Reshaping a nanobody against a Ferrovibrio hemerythrin domain

The target was a hemerythrin domain-containing protein from Ferrovibrio sp., possibly a single domain of the full protein. The site lay on its helices, a surface of both charged and nonpolar side chains.

Target sequence: MSATERYRLHHIELDALFDRVHHSLHNTAGESWARDLTRLLAEFTSRLSTHLSVEDHTLYPTLLAAGDRNLATMATRYQNEMGDLYKSYMEFWQRWRTSGALHREIDRFLPEARQIFARLRARIEREDRELYPLADQVLG

The binder was a nanobody of 116 residues, starting from this sequence: QVQLVESGGGLVRTGGSLRLSCAASGSSFRILRFKWYRQAPGLQREWIATIYSSGRIKYASSVEGRFTGSRENEETVYLYLNNLEPEDTAVYYCEVWVIEEFDSYWGQGTQVTVSS

Computed backbone of the complex, before any changes:
Amino acid sequence: MSATERYRLHHIELDALFDRVHHSLHNTAGESWARDLTRLLAEFTSRLSTHLSVEDHTLYPTLLAAGDRNLATMATRYQNEMGDLYKSYMEFWQRWRTSGALHREIDRFLPEARQIFARLRARIEREDRELYPLADQVLG
Amino acid sequence: QVQLVESGGGLVRTGGSLRLSCAASGSSFRILRFKWYRQAPGLQREWIATIYSSGRIKYASSVEGRFTGSRENEETVYLYLNNLEPEDTAVYYCEVWVIEEFDSYWGQGTQVTVSS
């Protein structure tokens, strides 16, 4: 089991939720759409927060202590970037956590949702493609 | 913008095979994944397979073992349809997910018709 396998599995779980969010943002016609999406966003928020907490408390300290300068530099940058992005996501979540808000302001909601989920998806993809391979190489 | 060109559909007899292709083109987007769907007349669109940027492929249970995805490069994927039956008759669609916009692009579809 590689050093990053646990976190890659979390990303697979998040990918399933990303797929469901993507589908919901592009299929807004149902009577229960806002209620269902609000529940989905709550589930996504819980899963994202848990994943990031595990990264902050376990993964990043390990990467910073590994004794590899390139890994430590990348890990520091990634951790700082995710902190800012997570703050932006939580502001988004607080703004849109009720079905009434979604329904009332859908024309504002959809662009904001697409933007924040694009940023989250891109950041997680960079972990899978750049950070995690380097971590596995160094930590073996 | 991403543009998709699907090809490879046609008429085939029961038990036959086809290879569908989906080619994406466009500037400055990174393709996260390709997805294959099909839609038979009067039915909802059905997910068939996802081909990830890593090369990993996930299939719907309805086609696993008969359909095989593959990736030629970052912009082109194939779907091999084997042991086709009349129930596989549908328009087959390719969807591409791009990272930068949390958005997707669809091809116009390619018709597969399986005759007895």

Numbering is sequential along each chain and follows no antibody scheme. All structures here, and every gain, loss or lack of change, were computed rather than measured. Each mutant was made from the best design so far, the incumbent, and compared with it. Replacements were always in the binder.

The starting design had no reliable pose, so its contacts were unknown. The first mutant, E95D+W97Y+F102L, altered three residues of CDR3, the third binding loop. The modelled interface deteriorated. No clear pose emerged, and no single replacement could be blamed.

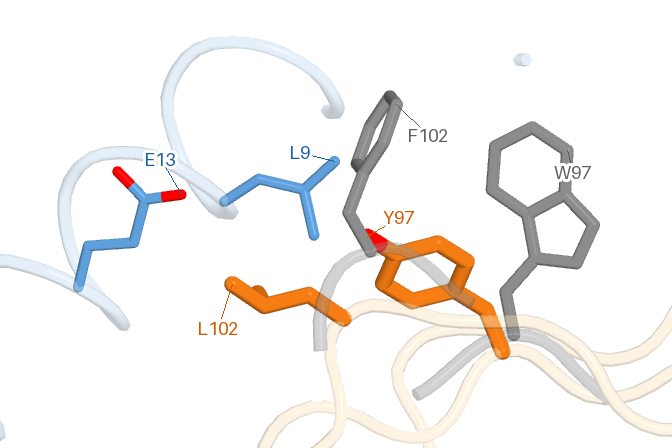
F102L and W97Y near target L9 and E13, with the old binder laid onto the new pose; close-ups show old side chains gray, new ones orange and target residues blue. Only one of the repeated predictions is pictured each time, with dashes for its possible hydrogen bonds; the description keeps to bonds found in a majority of the models.

S104Q lengthened a small polar side chain in CDR3. The modelled interface stayed about the same, the pose remained uncertain, and the starting design was kept.

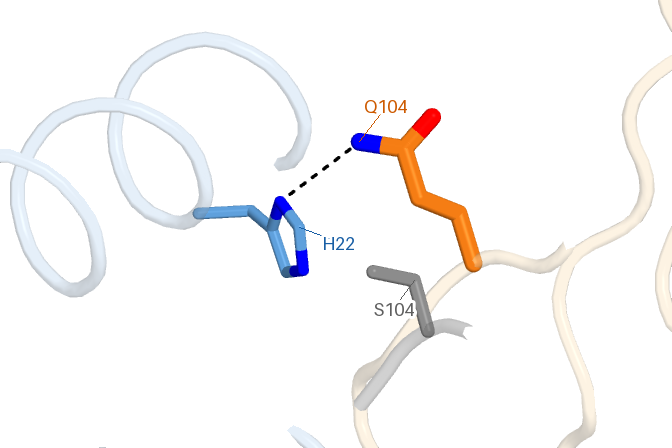
S104Q beside target H22.

D103L exchanged a CDR3 acid for a nonpolar residue of similar size. This made the modelled interface deteriorate, with no dependable contacts to explain why.

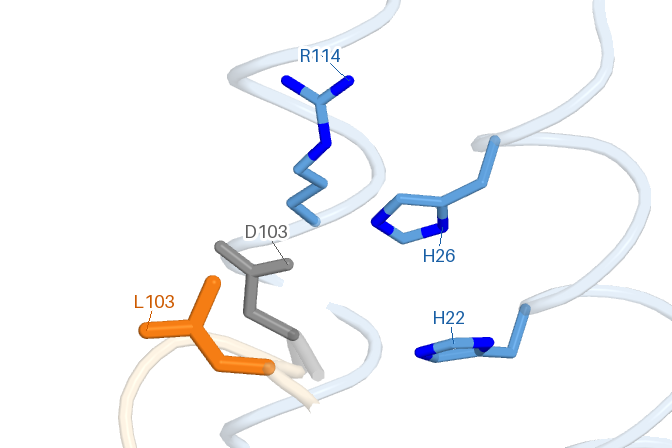
D103L with target H22, H26 and R114.

S53N+F102Y put an amide in CDR2 and added a hydroxyl to a CDR3 ring. The modelled interface deteriorated here too. The pose was still unsettled, and the two effects could not be separated.

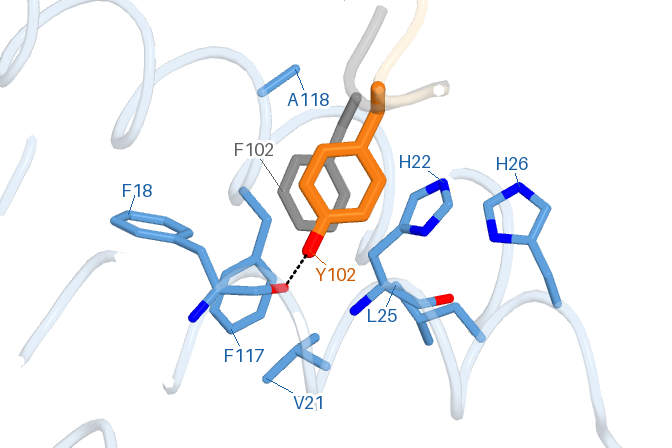
F102Y among target F18, V21, H22, L25, H26, F117 and A118.

L32Y+F102M added an aromatic ring to CDR1 and removed one from CDR3. The result was a poorer modelled interface, again without a trustworthy structure to interpret.

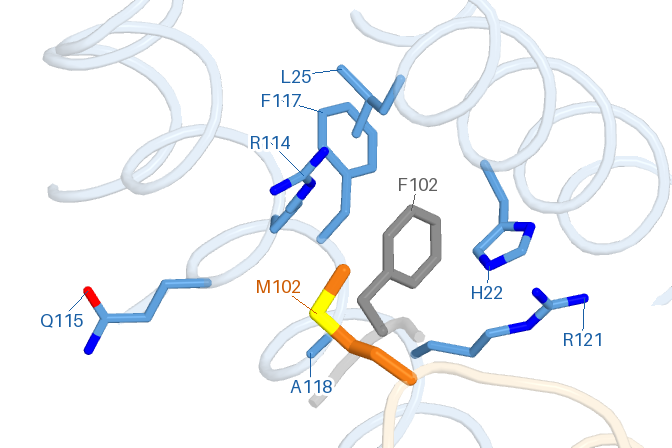
F102M with target H22, L25, R114, F117, A118 and R121.

W97Q replaced a bulky CDR3 ring with a slimmer, neutral amide. The modelled interface improved, and this mutant became the incumbent. A defined pose appeared, in which Q97 lay against target R121 and hydrogen-bonded to it. Glutamine probably fitted this polar patch more easily than tryptophan.

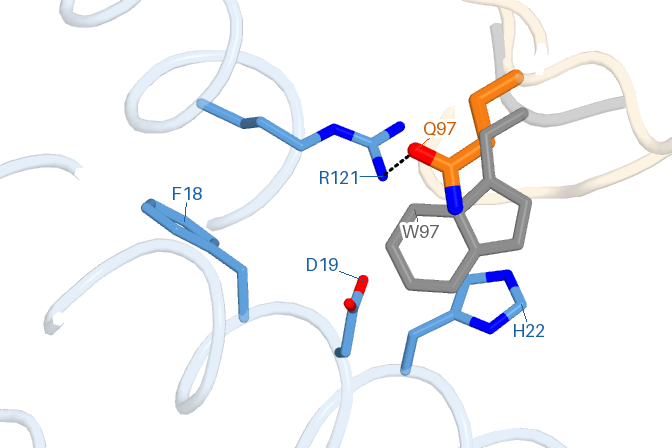
W97Q with target F18, D19, H22 and R121.

F102A removed a ring that nestled among target F18, V21, H22, L25, R114, F117, A118 and R121. The modelled interface deteriorated sharply, and the pose became uncertain. A methyl group presumably could not fill this largely hydrophobic pocket.

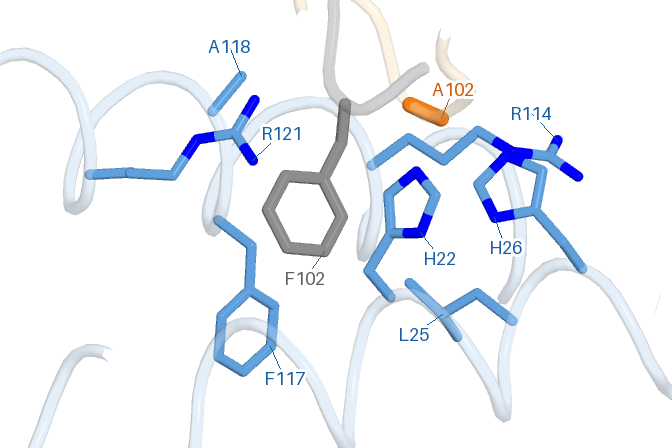
F102A, laid onto the earlier design's pose, with target H22, L25, H26, R114, F117, A118 and R121.

K35H+Q97E changed both the CDR1 lysine that formed a salt bridge with target D19 and the glutamine bonded to target R121. A large deterioration of the modelled interface followed, leaving no reliable pose. Histidine, shorter and mostly neutral, may have failed to hold D19, and that same acid may have repelled the new glutamate. Neither replacement was tried alone.

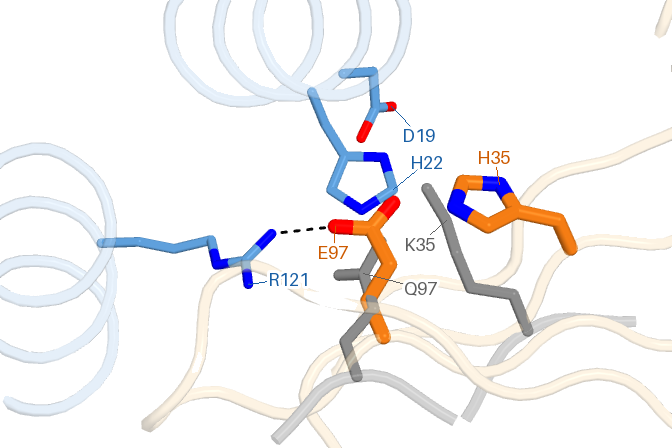
Q97E and K35H with target D19, H22 and R121.

F102Y, now by itself, added a hydroxyl to the ring seated between target F18, L25, F117 and their neighbours. The modelled interface deteriorated, and the binder could no longer be placed with confidence. The pocket likely had little room for an extra polar group, which is costly to bury without a partner.

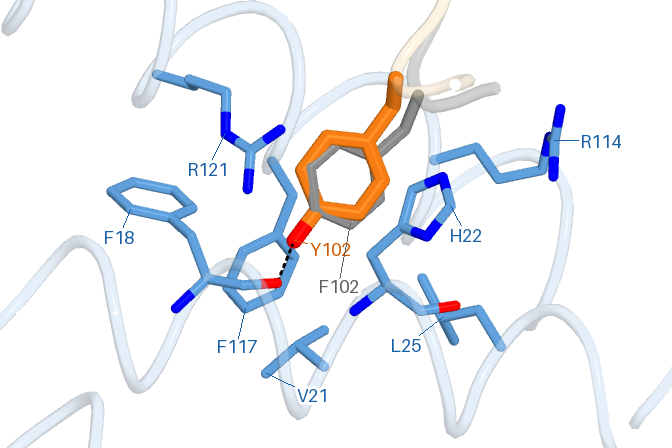
F102Y among target F18, V21, H22, L25, R114, F117 and R121.

L32M+S104Y changed a leucine that rested on target R121 and E125 and a serine that hydrogen-bonded to target H22. The modelled interface improved greatly, and both replacements joined W97Q in the incumbent. M32 made no lasting contact, whereas Y104 hydrogen-bonded to target D19 and R121 and lay against D19 and H22. Elsewhere, binder I31, Q97 and I99 gained contacts with target R129, D19 and R121 respectively, while binder Y52 lost its hydrogen bond to target D15. Tyrosine's reach and hydroxyl offered a plausible explanation, though this pair alone could not establish it.

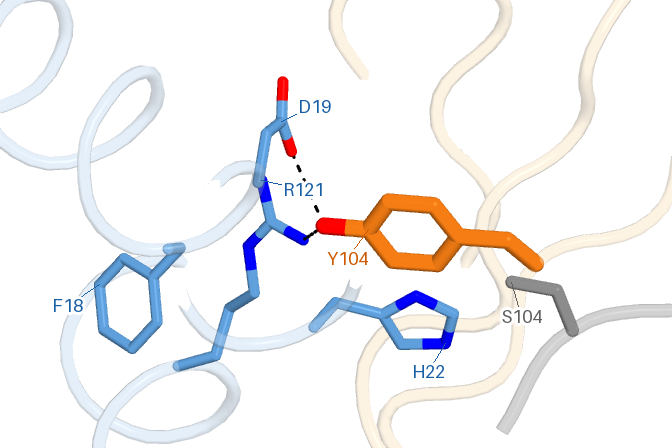
S104Y with target F18, D19, H22 and R121.

E101D shortened a CDR3 acid linked to target R114 by a backbone hydrogen bond. The modelled interface was essentially unchanged, so the incumbent stayed. D101 only grazed target R114 and A118, while binder S53 gained a hydrogen bond to target R129 and binder R56 lost a salt bridge to target E5. These changes may have balanced out.

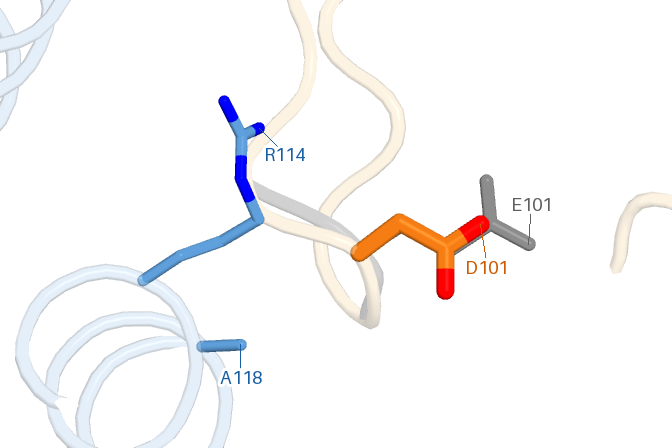
E101D beside target R114 and A118.

Y104S took away the tyrosine touching target D19, H22 and R121 while keeping binder M32. The modelled interface deteriorated markedly. Serine scarcely reached H22, binder Q97 lost its hydrogen bond to R121, and binder R56 lost contacts with target E5 and R8. This pointed to tyrosine as necessary for the earlier gain.

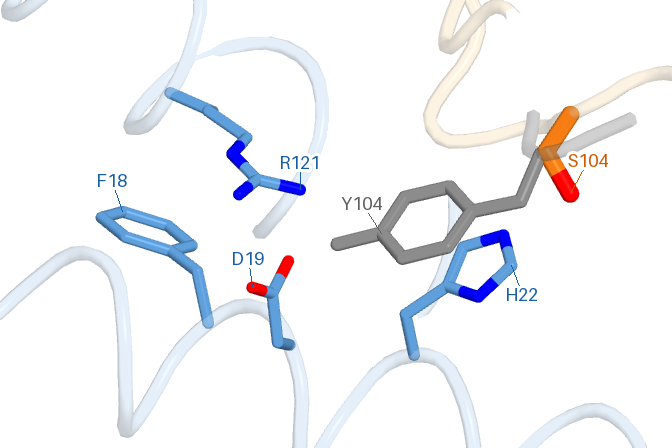
Y104S with target F18, D19, H22 and R121.

E101D+D103G altered two links to target R114, the backbone hydrogen bond of E101 and the salt bridge of D103. The deterioration of the modelled interface was large. D101 merely brushed target A118, G103 found no steady partner, and binder I31 and I99 lost packing, although M32 gained some. Since E101D alone had been neutral, losing the salt bridge or loosening the loop with glycine probably did the harm in this setting.

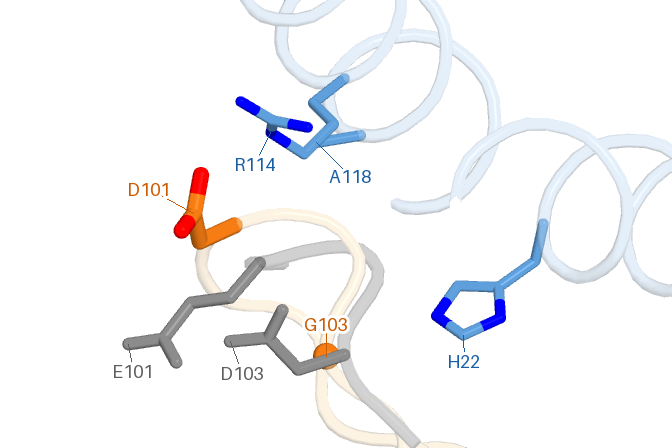
E101D and D103G with target H22, R114 and A118.

S53Y enlarged a CDR2 serine that hydrogen-bonded to target E125 and sat against both E125 and R129. The modelled interface deteriorated severely. Tyrosine kept only the R129 contact, and neighbouring contacts rearranged. Its ring was probably too long to place a hydroxyl where serine had.

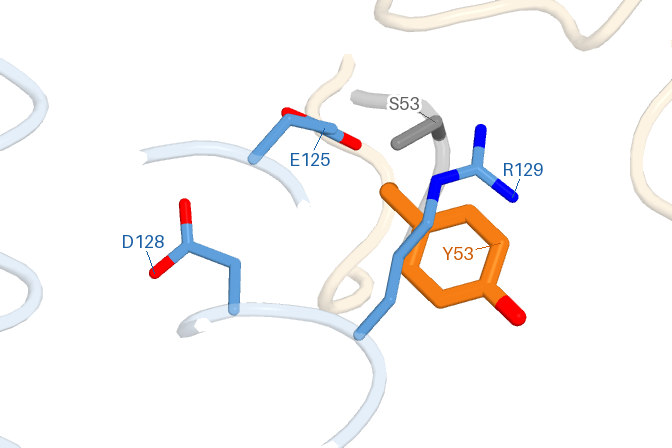
S53Y with target E125, D128 and R129.

Y52L replaced a CDR2 ring that only skimmed target I12 and D15. The modelled interface held level, and the replacement was not kept. Leucine made similarly faint contact with D15, suggesting that this position contributed little in this pose.

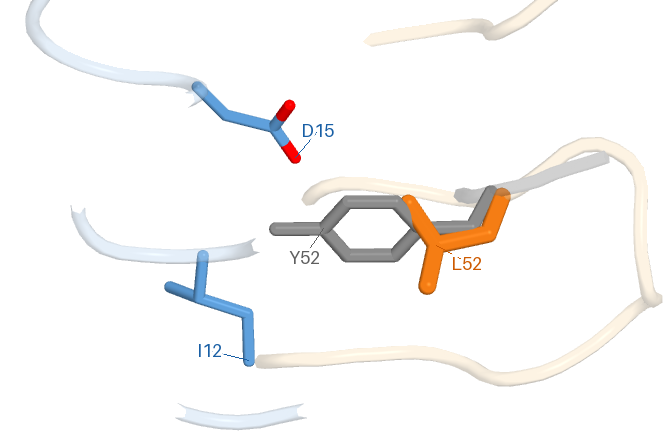
Y52L beside target I12 and D15.

E101D+D103G+Y104S changed the two acids engaging target R114 together with the tyrosine touching target D19, H22 and R121. The modelled interface improved, and this mutant became the incumbent. The pose shifted: G103 made a backbone hydrogen bond to H22, while D101 and S104 touched the target only lightly. Binder M32 settled against R121, and binder R33 gave up its salt bridge with target E125 and gained contacts with D15 and D19.

Both Y104S and E101D+D103G had been strongly unfavorable separately. Perhaps a flexible glycine and the removal of a bulky ring together allowed a loop arrangement that neither permitted alone.

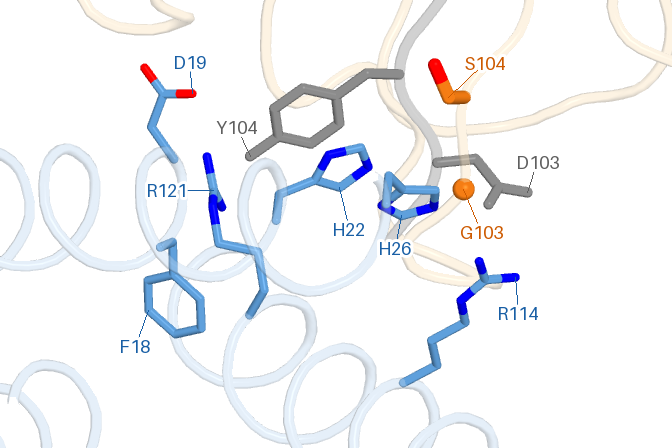
Y104S and D103G with target F18, D19, H22, H26, R114 and R121.

Q97F replaced the glutamine that now lay against target H22 and hydrogen-bonded to it. The modelled interface deteriorated steeply, and no dependable pose remained. Phenylalanine added bulk and could not supply a side-chain hydrogen bond, a likely explanation that also fitted glutamine's advantage over the large tryptophan.

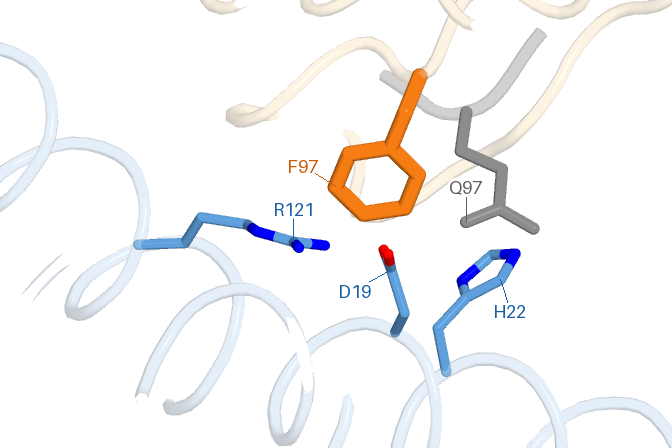
Q97F with target D19, H22 and R121.

The best design was therefore L32M+W97Q+E101D+D103G, with position 104 back at serine. Its modelled interface was confidently predicted and greatly improved over the start.

Final sequence: QVQLVESGGGLVRTGGSLRLSCAASGSSFRIMRFKWYRQAPGLQREWIATIYSSGRIKYASSVEGRFTGSRENEETVYLYLNNLEPEDTAVYYCEVQVIEDFGSYWGQGTQVTVSS

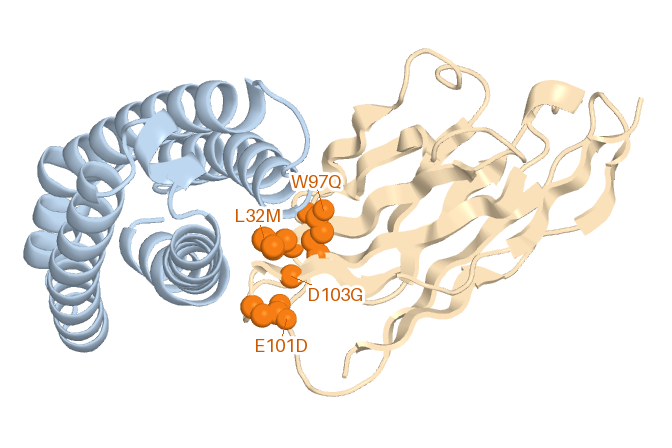
The whole final complex, with the target pale blue, the binder pale orange and side chains that differ from the start as orange spheres.

The predictions favored a hydrophobic anchor surrounded by polar contacts. The anchor was binder F102, in the pocket lined by target F18, V21, H22, L25, R114, F117 and A118. Binder position 97 did best with a neutral amide, which bonded to different target residues as the pose changed. In the final model, binder R33, K35 and E74 formed salt bridges with target D15, D19 and R129 respectively, and binder M32 and I99 rested on target R121, though the worth of these contacts was never isolated. At binder position 53, a small hydrogen-bonding serine was preferred.

The predictions argued against shrinking or hydroxylating F102, placing aromatic rings at 97 or 53, and combining the loss of K35 with an acid at 97. Binder positions 103 and 104 were best chosen together: aspartate with tyrosine suited one pose, while glycine with serine, alongside D101, suited the better one. Mixing the two arrangements was strongly disfavored.